Interviewer: The binder covers a patch of strands and loops, with exposed aromatic side chains and charged residues nearby, on a DUF402 domain-containing protein from Eubacteriales.

The target sequence is: MPRIFRIRYLPFETIDLSSDTLLFRDSNYLITEWIPIRPRNDITNGISCVFLNEGWKISVMMDRIRNRHYWYCDVVDIVYDKTKDAYYLYDLLTDIKITENKVEIMDLDELAQAYEEQLITKEQILKSLKRTDKLLRLIYKKNVPEYVNEIIRKLTGREC

The starting design, a helical minibinder, is: GLLEKFYEEFKKKLGELLTPEEYAEFEKEIDEFLKSKAESFGGDEEDILKRVVRYIAAYSARNPIFLAHFEEINDFFQKALQ

The two are predicted to dock like this:
Amino acid sequence: MPRIFRIRYLPFETIDLSSDTLLFRDSNYLITEWIPIRPRNDITNGISCVFLNEGWKISVMMDRIRNRHYWYCDVVDIVYDKTKDAYYLYDLLTDIKITENKVEIMDLDELAQAYEEQLITKEQILKSLKRTDKLLRLIYKKNVPEYVNEIIRKLTGREC
Amino acid sequence: GLLEKFYEEFKKKLGELLTPEEYAEFEKEIDEFLKSKAESFGGDEEDILKRVVRYIAAYSARNPIFLAHFEEINDFFQKALQ
């Protein structure tokens, strides 16, 4: 089981994802399943598919009690430490929520604030913008939830 | 004050973890920040401290020197930011 850490900048927080279960990894994907660390009324569990080369973490947020779900996309900078077998996922502050009815881009104001406060570098804000743009173009072009769900099913046997 | 206390504790922690060369490089970075930016932060002492701690934490999280000590440094910041 690799070590997986998520680093957030606003507020600053490091999250050790040791409770996650590894479902699959190769040079392109890191796929995990998880239960929320903090109890929630709207989500019982989830599956995250990290696109290691694109810098996207695309997750299905599931409510097994009400039989519903939505998709949540994080743009990330990824550092892999081979010696420790550890992934450091730096949250680049832009998030996209996908439901049946809409696509919402969130937290662009926080991206600007993080740069103004020098919490992220010029390279990180440019990377955030470029990776967000590429992800939005993919979302505009195809049904990303179905696309990612098929990747998860093919590689792990899980379904949302 | 609170900022000076935090800075002394952080430098002590880094002195335990880093080589003298690594420590000197980090100390220079932080001194440059304090000279150029921290004094311009608005708000009361607690708000200024939170901003400084966030900056130092963000710098540490992305610096390769500190990734070798990620868990120890992370524990320090979690306590400082509580």

What kind of evidence do we have?

Designer: All the structures and binding effects here are computed, and none is measured. Each variant builds on the current lead, the best design so far.

Interviewer: Binder Phe70, in helix 4, rests against target Phe5, Ile7, Thr14 and Tyr88. What would you expect from p.Phe70Arg?

Designer: Expect weaker binding, with no reliable placement on the target. This largely nonpolar patch probably suits a ring better than a charge.

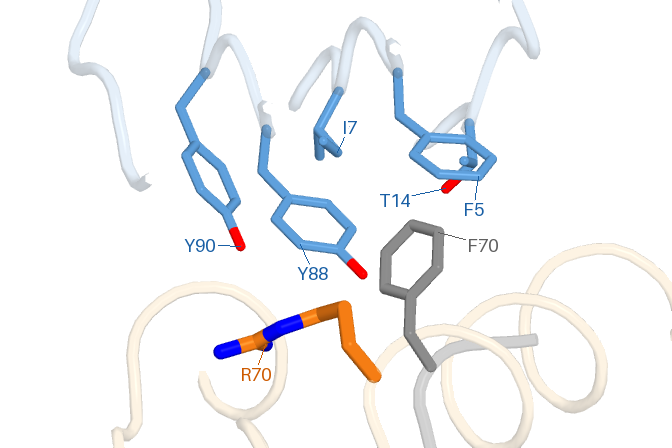
The p.Phe70Arg edit, with the old side chain gray, the new one orange, and target residues including Phe5, Ile7 and Tyr88 blue. In every panel, a dashed line is a polar contact in that particular model; the text follows the consensus of the predictions, so the two can differ.

Interviewer: Binder Tyr55, in helix 3, touches target Gln118. Binder Leu67, in helix 4, meets target Tyr88, and its backbone hydrogen-bonds to Lys84. Does p.Tyr55Asp/p.Leu67Phe do anything to binding?

Designer: Yes, it is predicted to weaken it. The new contacts are uncertain, and either the lost ring at 55 or the added bulk at 67 could be responsible.

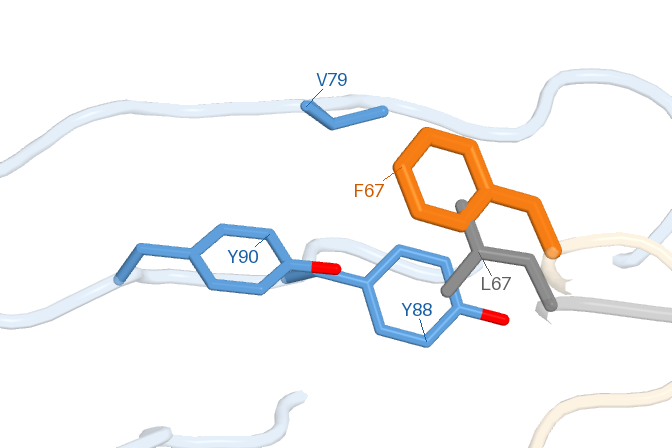
The p.Leu67Phe edit beside target Val79, Tyr88 and Tyr90.

Interviewer: Binder Pro20, in helix 2, has no stable target contact. Ala58, in helix 3, touches target Tyr9 and Leu119, and the backbone of Ala68, in helix 4, hydrogen-bonds to target Lys84. How does p.Pro20Glu/p.Ala58Gly/p.Ala68Ser compare with the current lead?

Designer: Its predicted affinity falls short, and no clear binding arrangement emerges. Glycine may loosen the helix, but the edits' effects can't be separated.

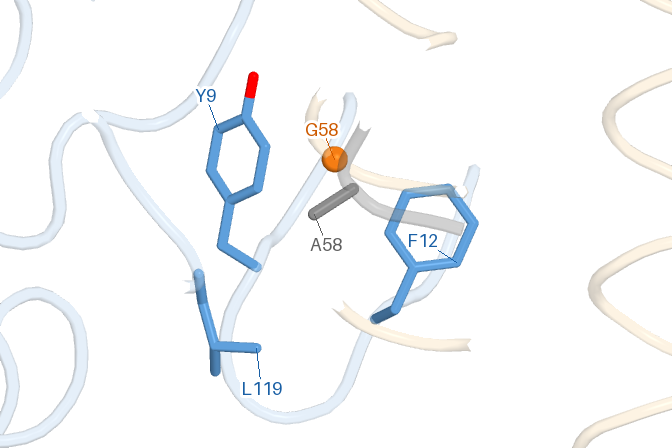
The p.Ala58Gly edit near target Tyr9, Phe12 and Leu119.

Interviewer: Binder Ala61, in helix 3, touches target Phe12 and makes a backbone hydrogen bond to Tyr90. Does p.Ala61Trp push affinity up or down?

Designer: Neither direction, the prediction suggests, so the starting design stays. Tryptophan keeps that bond and lies against target Ile7 and Tyr90 instead of Phe12, while binder Leu67 loses its bond to Lys84. Gains and losses may cancel.

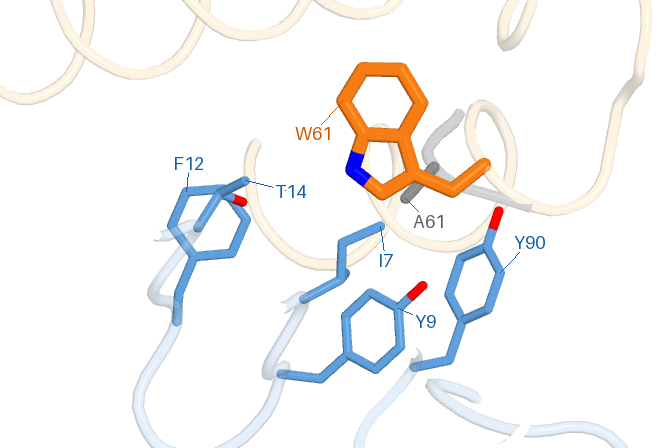
The p.Ala61Trp edit among target Ile7, Phe12 and Tyr90.

Interviewer: Binder Glu71, in helix 4, forms a salt bridge with target Arg3 but sits near the like-charged Asp16. Does p.Glu71Ala improve binding?

Designer: No, predicted binding declines, and the complex is poorly defined. The salt bridge seems to be worth more than relief from the repulsion.

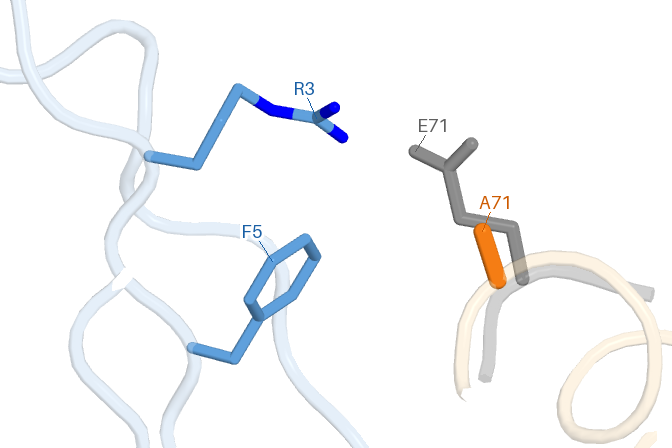
The p.Glu71Ala edit beside target Arg3 and Phe5.

Interviewer: Binder Asn74, in helix 4, touches and hydrogen-bonds to target Thr14. Is the p.Asn74Gln variant a stronger binder?

Designer: Yes, it is predicted to be stronger, and it becomes the current lead. Glutamine keeps the Thr14 interactions and also reaches target Phe12. Its extra methylene probably adds packing without sacrificing the amide's bond.

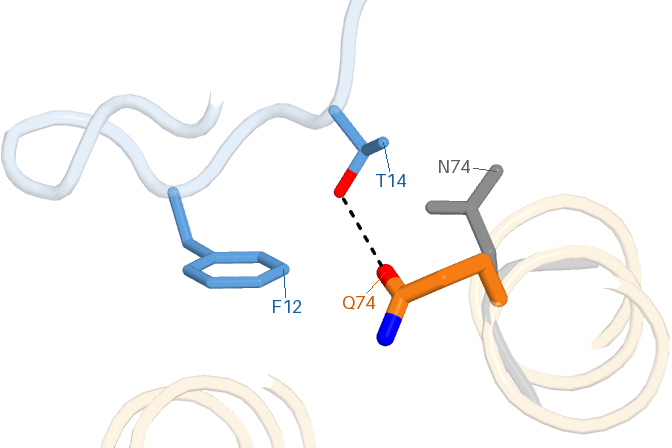
The p.Asn74Gln edit with target Phe12 and Thr14.

Interviewer: Binder Leu67 now rests on target Tyr88, while Glu71 pairs with target Arg3 and touches Phe5. What would you expect from p.Leu67Val/p.Glu71Gln?

Designer: Expect much weaker binding, with no dependable fit. Neutral glutamine cannot form a salt bridge, and valine is shorter and less suited to helices than leucine, so both may contribute.

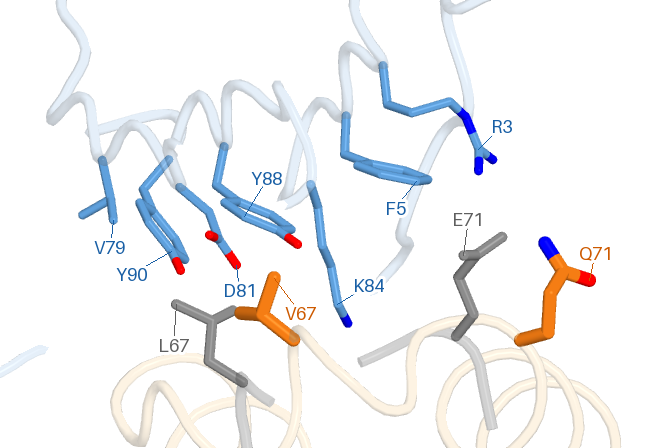
The p.Leu67Val/p.Glu71Gln variant laid onto the earlier design's pose, near target Arg3, Phe5 and Tyr88.

Interviewer: Binder Ala58 touches target Tyr9 and Leu119. Arg62, also in helix 3, hydrogen-bonds to the target's Leu119 backbone and meets Thr121, and binder Ala68 bonds to Lys84. Does p.Ala58Ile/p.Arg62Tyr/p.Ala68Glu affect binding at all?

Designer: Yes, it greatly weakens modelled binding and leaves the placement unresolved. Crowding at 58 or losing arginine's bond could explain it, though neither is isolated.

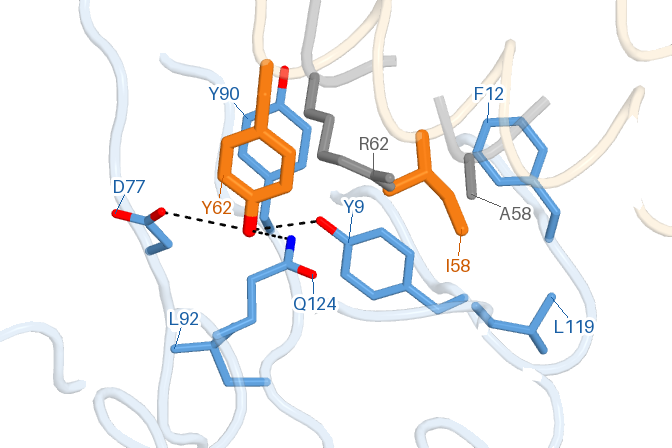
The p.Ala58Ile/p.Arg62Tyr edits near target Tyr9, Asp77 and Leu119.

Interviewer: How does p.Leu67Ala, which trims the binder side chain resting on target Tyr88, compare with the current lead?

Designer: It falls short in predicted affinity. Alanine makes a backbone hydrogen bond to target Lys84, and binder Gln78 gains contact with target Glu13, but these apparently don't repay the lost Tyr88 packing.

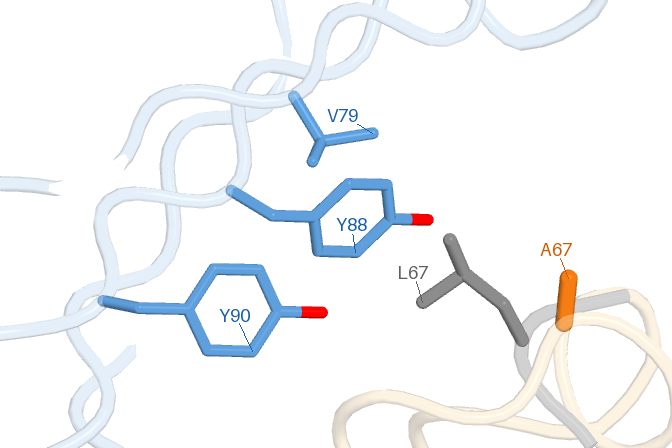
The p.Leu67Ala edit beside target Val79, Tyr88 and Tyr90.

Interviewer: On its own, p.Ala58Gly removes the binder methyl that meets target Tyr9 and Leu119. Does affinity go up or down?

Designer: Far down, in the prediction, and the binder finds no convincing position. In this design the methyl probably provides packing, helix stability or both.

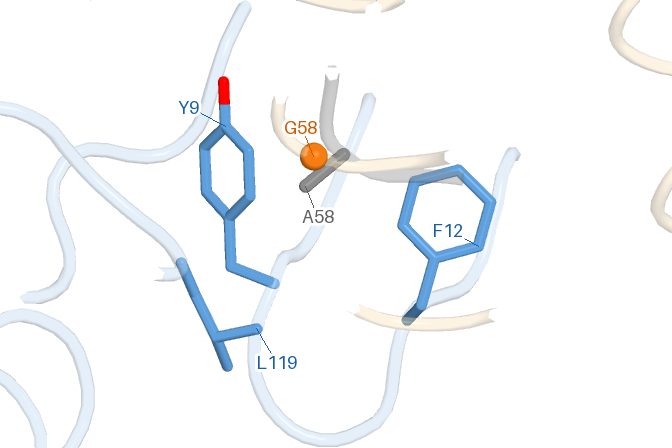
The p.Ala58Gly edit with target Tyr9, Phe12 and Leu119.

Interviewer: Binder Glu72, in helix 4, makes no lasting contact with the target. Does p.Glu72Val improve binding?

Designer: No, computed binding declines sharply, with no trustworthy complex. The contacts don't explain this, though valine might destabilize the helix.

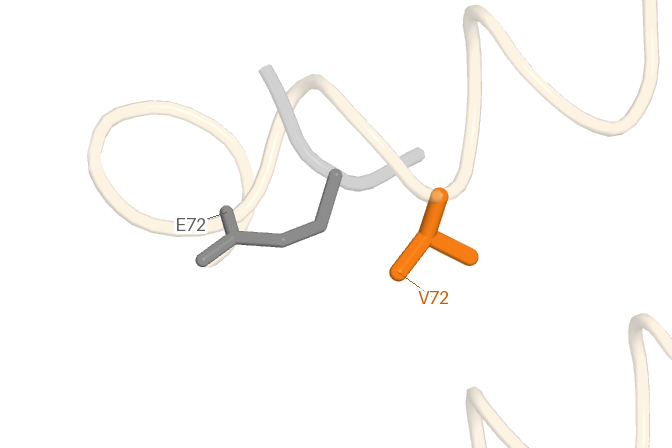
The p.Glu72Val variant laid onto the earlier design's pose, with no target residue close enough to draw.

Interviewer: Binder Ile30, in helix 2, also lacks a regular partner on the target. Is p.Ile30Leu a stronger binder?

Designer: No, it is predicted to be weaker. Leucine doesn't engage the target either, so the cause may lie in the binder's own packing.

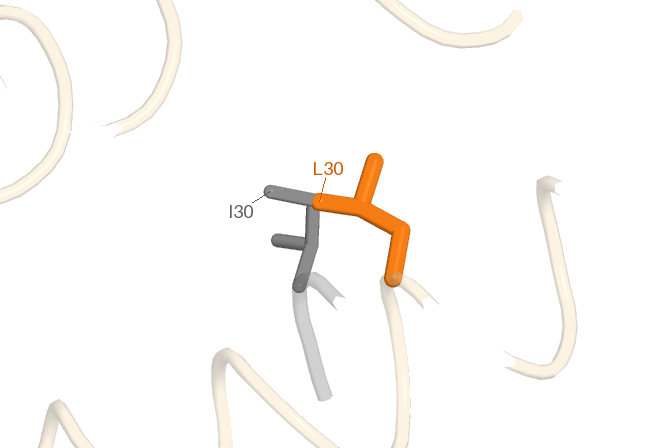
The p.Ile30Leu edit, with no target residue near enough to show.

Interviewer: Binder Ala61 bonds through its backbone to target Tyr90, while Gln74 touches target Phe12 and bonds to Thr14. What would you expect from p.Ala61Trp/p.Gln74Tyr?

Designer: Expect far weaker binding, without a well-defined interface. Tryptophan alone is about neutral in the starting design, which casts suspicion on replacing the amide at 74 with a ring, though the combination could be responsible.

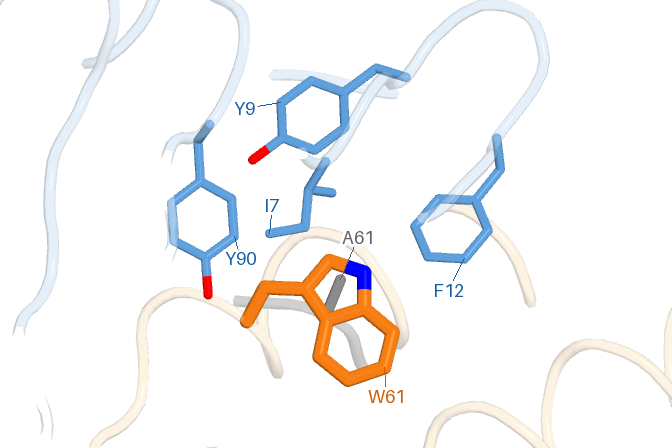
The p.Ala61Trp edit near target Ile7, Tyr9, Phe12 and Tyr90.

Interviewer: Binder Val52, in helix 3, and Phe77, in helix 4, have no consistent target contacts, while Ala58 meets target Tyr9 and Leu119. Does p.Val52Leu/p.Ala58Gly/p.Phe77Leu do anything to binding?

Designer: Yes, it strengthens predicted binding, and this variant becomes the current lead. The binder shifts on the target. Leu77 reaches target Phe12, Gly58 only grazes Tyr9 and Tyr90, and Leu52 has no stable contact.

Elsewhere, the binder's Gly42 backbone and Arg51 gain hydrogen bonds to target Gln118, and Arg51 also bonds to the Glu117 backbone. Binder Tyr55 leaves Gln118, and Ala61 and Arg62 lose their bonds to target Tyr90 and Leu119. Since glycine alone fares badly, the accompanying edits probably make it tolerable by favoring this new position.

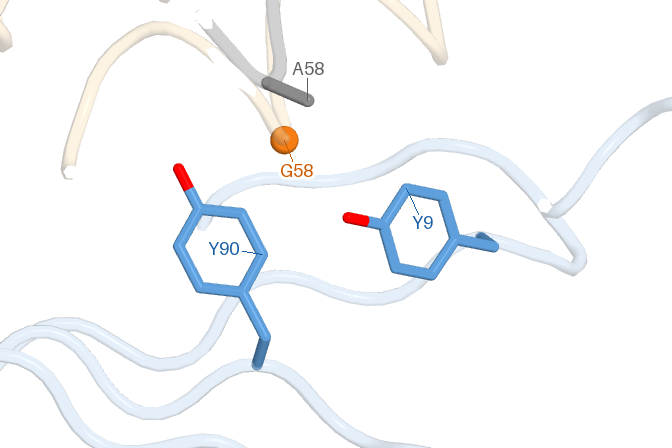
The p.Ala58Gly edit near target Tyr9 and Tyr90, with the old binder laid onto the new pose.

Interviewer: Binder Leu67 now lies against target Asp81 and Tyr88, with a backbone bond to Lys84. How does p.Leu67Ala compare with this current lead?

Designer: It outperforms it in the prediction and is carried forward. Alanine only brushes those residues, so the contacts don't explain the gain. The same edit hurts before the shift, so perhaps the new position leaves less room for leucine.

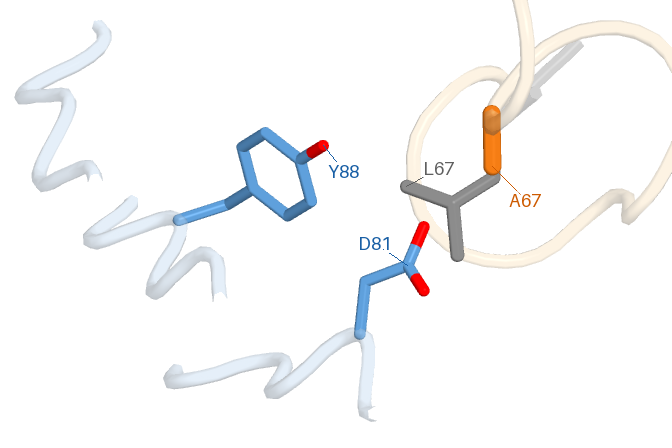
The p.Leu67Ala edit beside target Asp81 and Tyr88.

Interviewer: In binder helix 3, Ala57 touches target Phe12, Gly58 skims Tyr9 and Tyr90, and Ala61 sits against Val79, Tyr88 and Tyr90. Both alanine backbones now hydrogen-bond to Tyr90. Does p.Ala57Leu/p.Gly58Gln/p.Ala61Tyr push affinity up or down?

Designer: Steeply down, as modelled, with no credible docking. Enlarging all these side chains together probably holds the helix too far from the target for its backbone to bond.

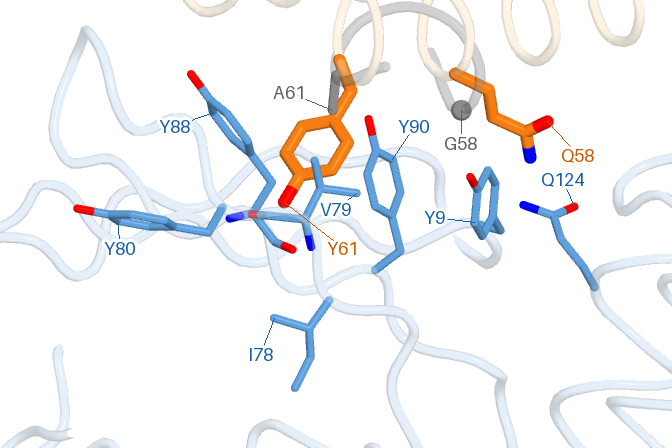
The p.Gly58Gln/p.Ala61Tyr edits laid onto the earlier design's pose, near target Tyr9, Val79, Tyr88 and Tyr90.

Interviewer: Binder Phe33, in helix 2, has no persistent target contact, and Phe41, in a loop, leans on target Gln118. Does p.Phe33Ser/p.Phe41Tyr improve binding?

Designer: Yes, predicted binding improves, and both edits are kept. Tyr41 still leans on Gln118, while binder Gly42 loses its bond there and Tyr55 loses a contact with target Thr121. The contacts offer no clear reason, and neither edit can take sole credit.

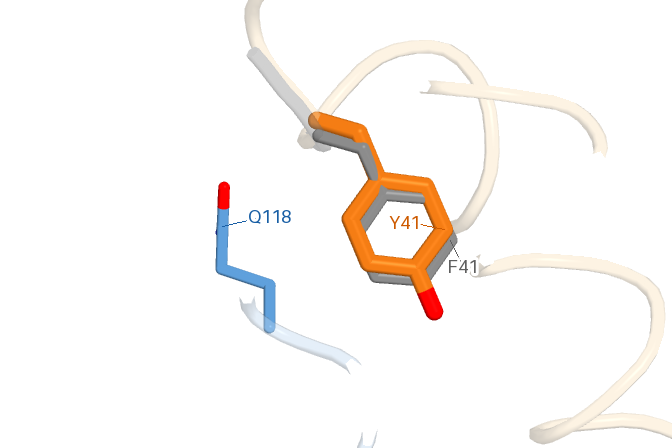
The p.Phe41Tyr edit beside target Gln118.

Interviewer: Which design comes out best overall?

Designer: The one carrying p.Phe33Ser/p.Phe41Tyr/p.Val52Leu/p.Ala58Gly/p.Leu67Ala/p.Asn74Gln/p.Phe77Leu. It is predicted to bind far better than the start, with a confidently modelled interface.

Its sequence is: GLLEKFYEEFKKKLGELLTPEEYAEFEKEIDESLKSKAESYGGDEEDILKRLVRYIAGYSARNPIFAAHFEEIQDFLQKALQ

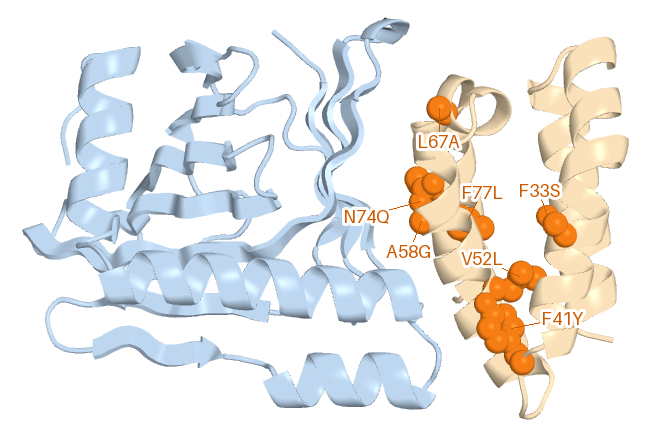
The whole final complex, with the target pale blue, the binder pale orange, and side chains that differ from the start as orange spheres.

Interviewer: So what does this target want from a binder?

Designer: On helix 4, the predictions favor an aromatic ring at 70 against target Phe5, Ile7 and Tyr88, an acid at 71 for Arg3, and glutamine at 74 for Thr14. Nonpolar binder residues Val53, Ala57, Leu77 and Leu81 gather around target Phe12.

They also favor a close approach, with alanines at binder 57 and 61 offering backbone bonds to target Tyr90, and those at 67 and 68 doing so for Lys84. Binder Arg51 and Arg54 bond to the target backbone at Glu117 and Tyr9, Arg62 forms a salt bridge with target Asp77, and Tyr41 covers target Gln118, though no variant isolates these contributions.

The predictions argue against arginine at 70, neutralizing 71, or enlarging 57, 58 and 61 together. Even edits without target contacts, at 30 and 72, can cost predicted affinity. Glycine at 58 and alanine at 67 depend on context, and are favored only in designs that adopt the shifted position.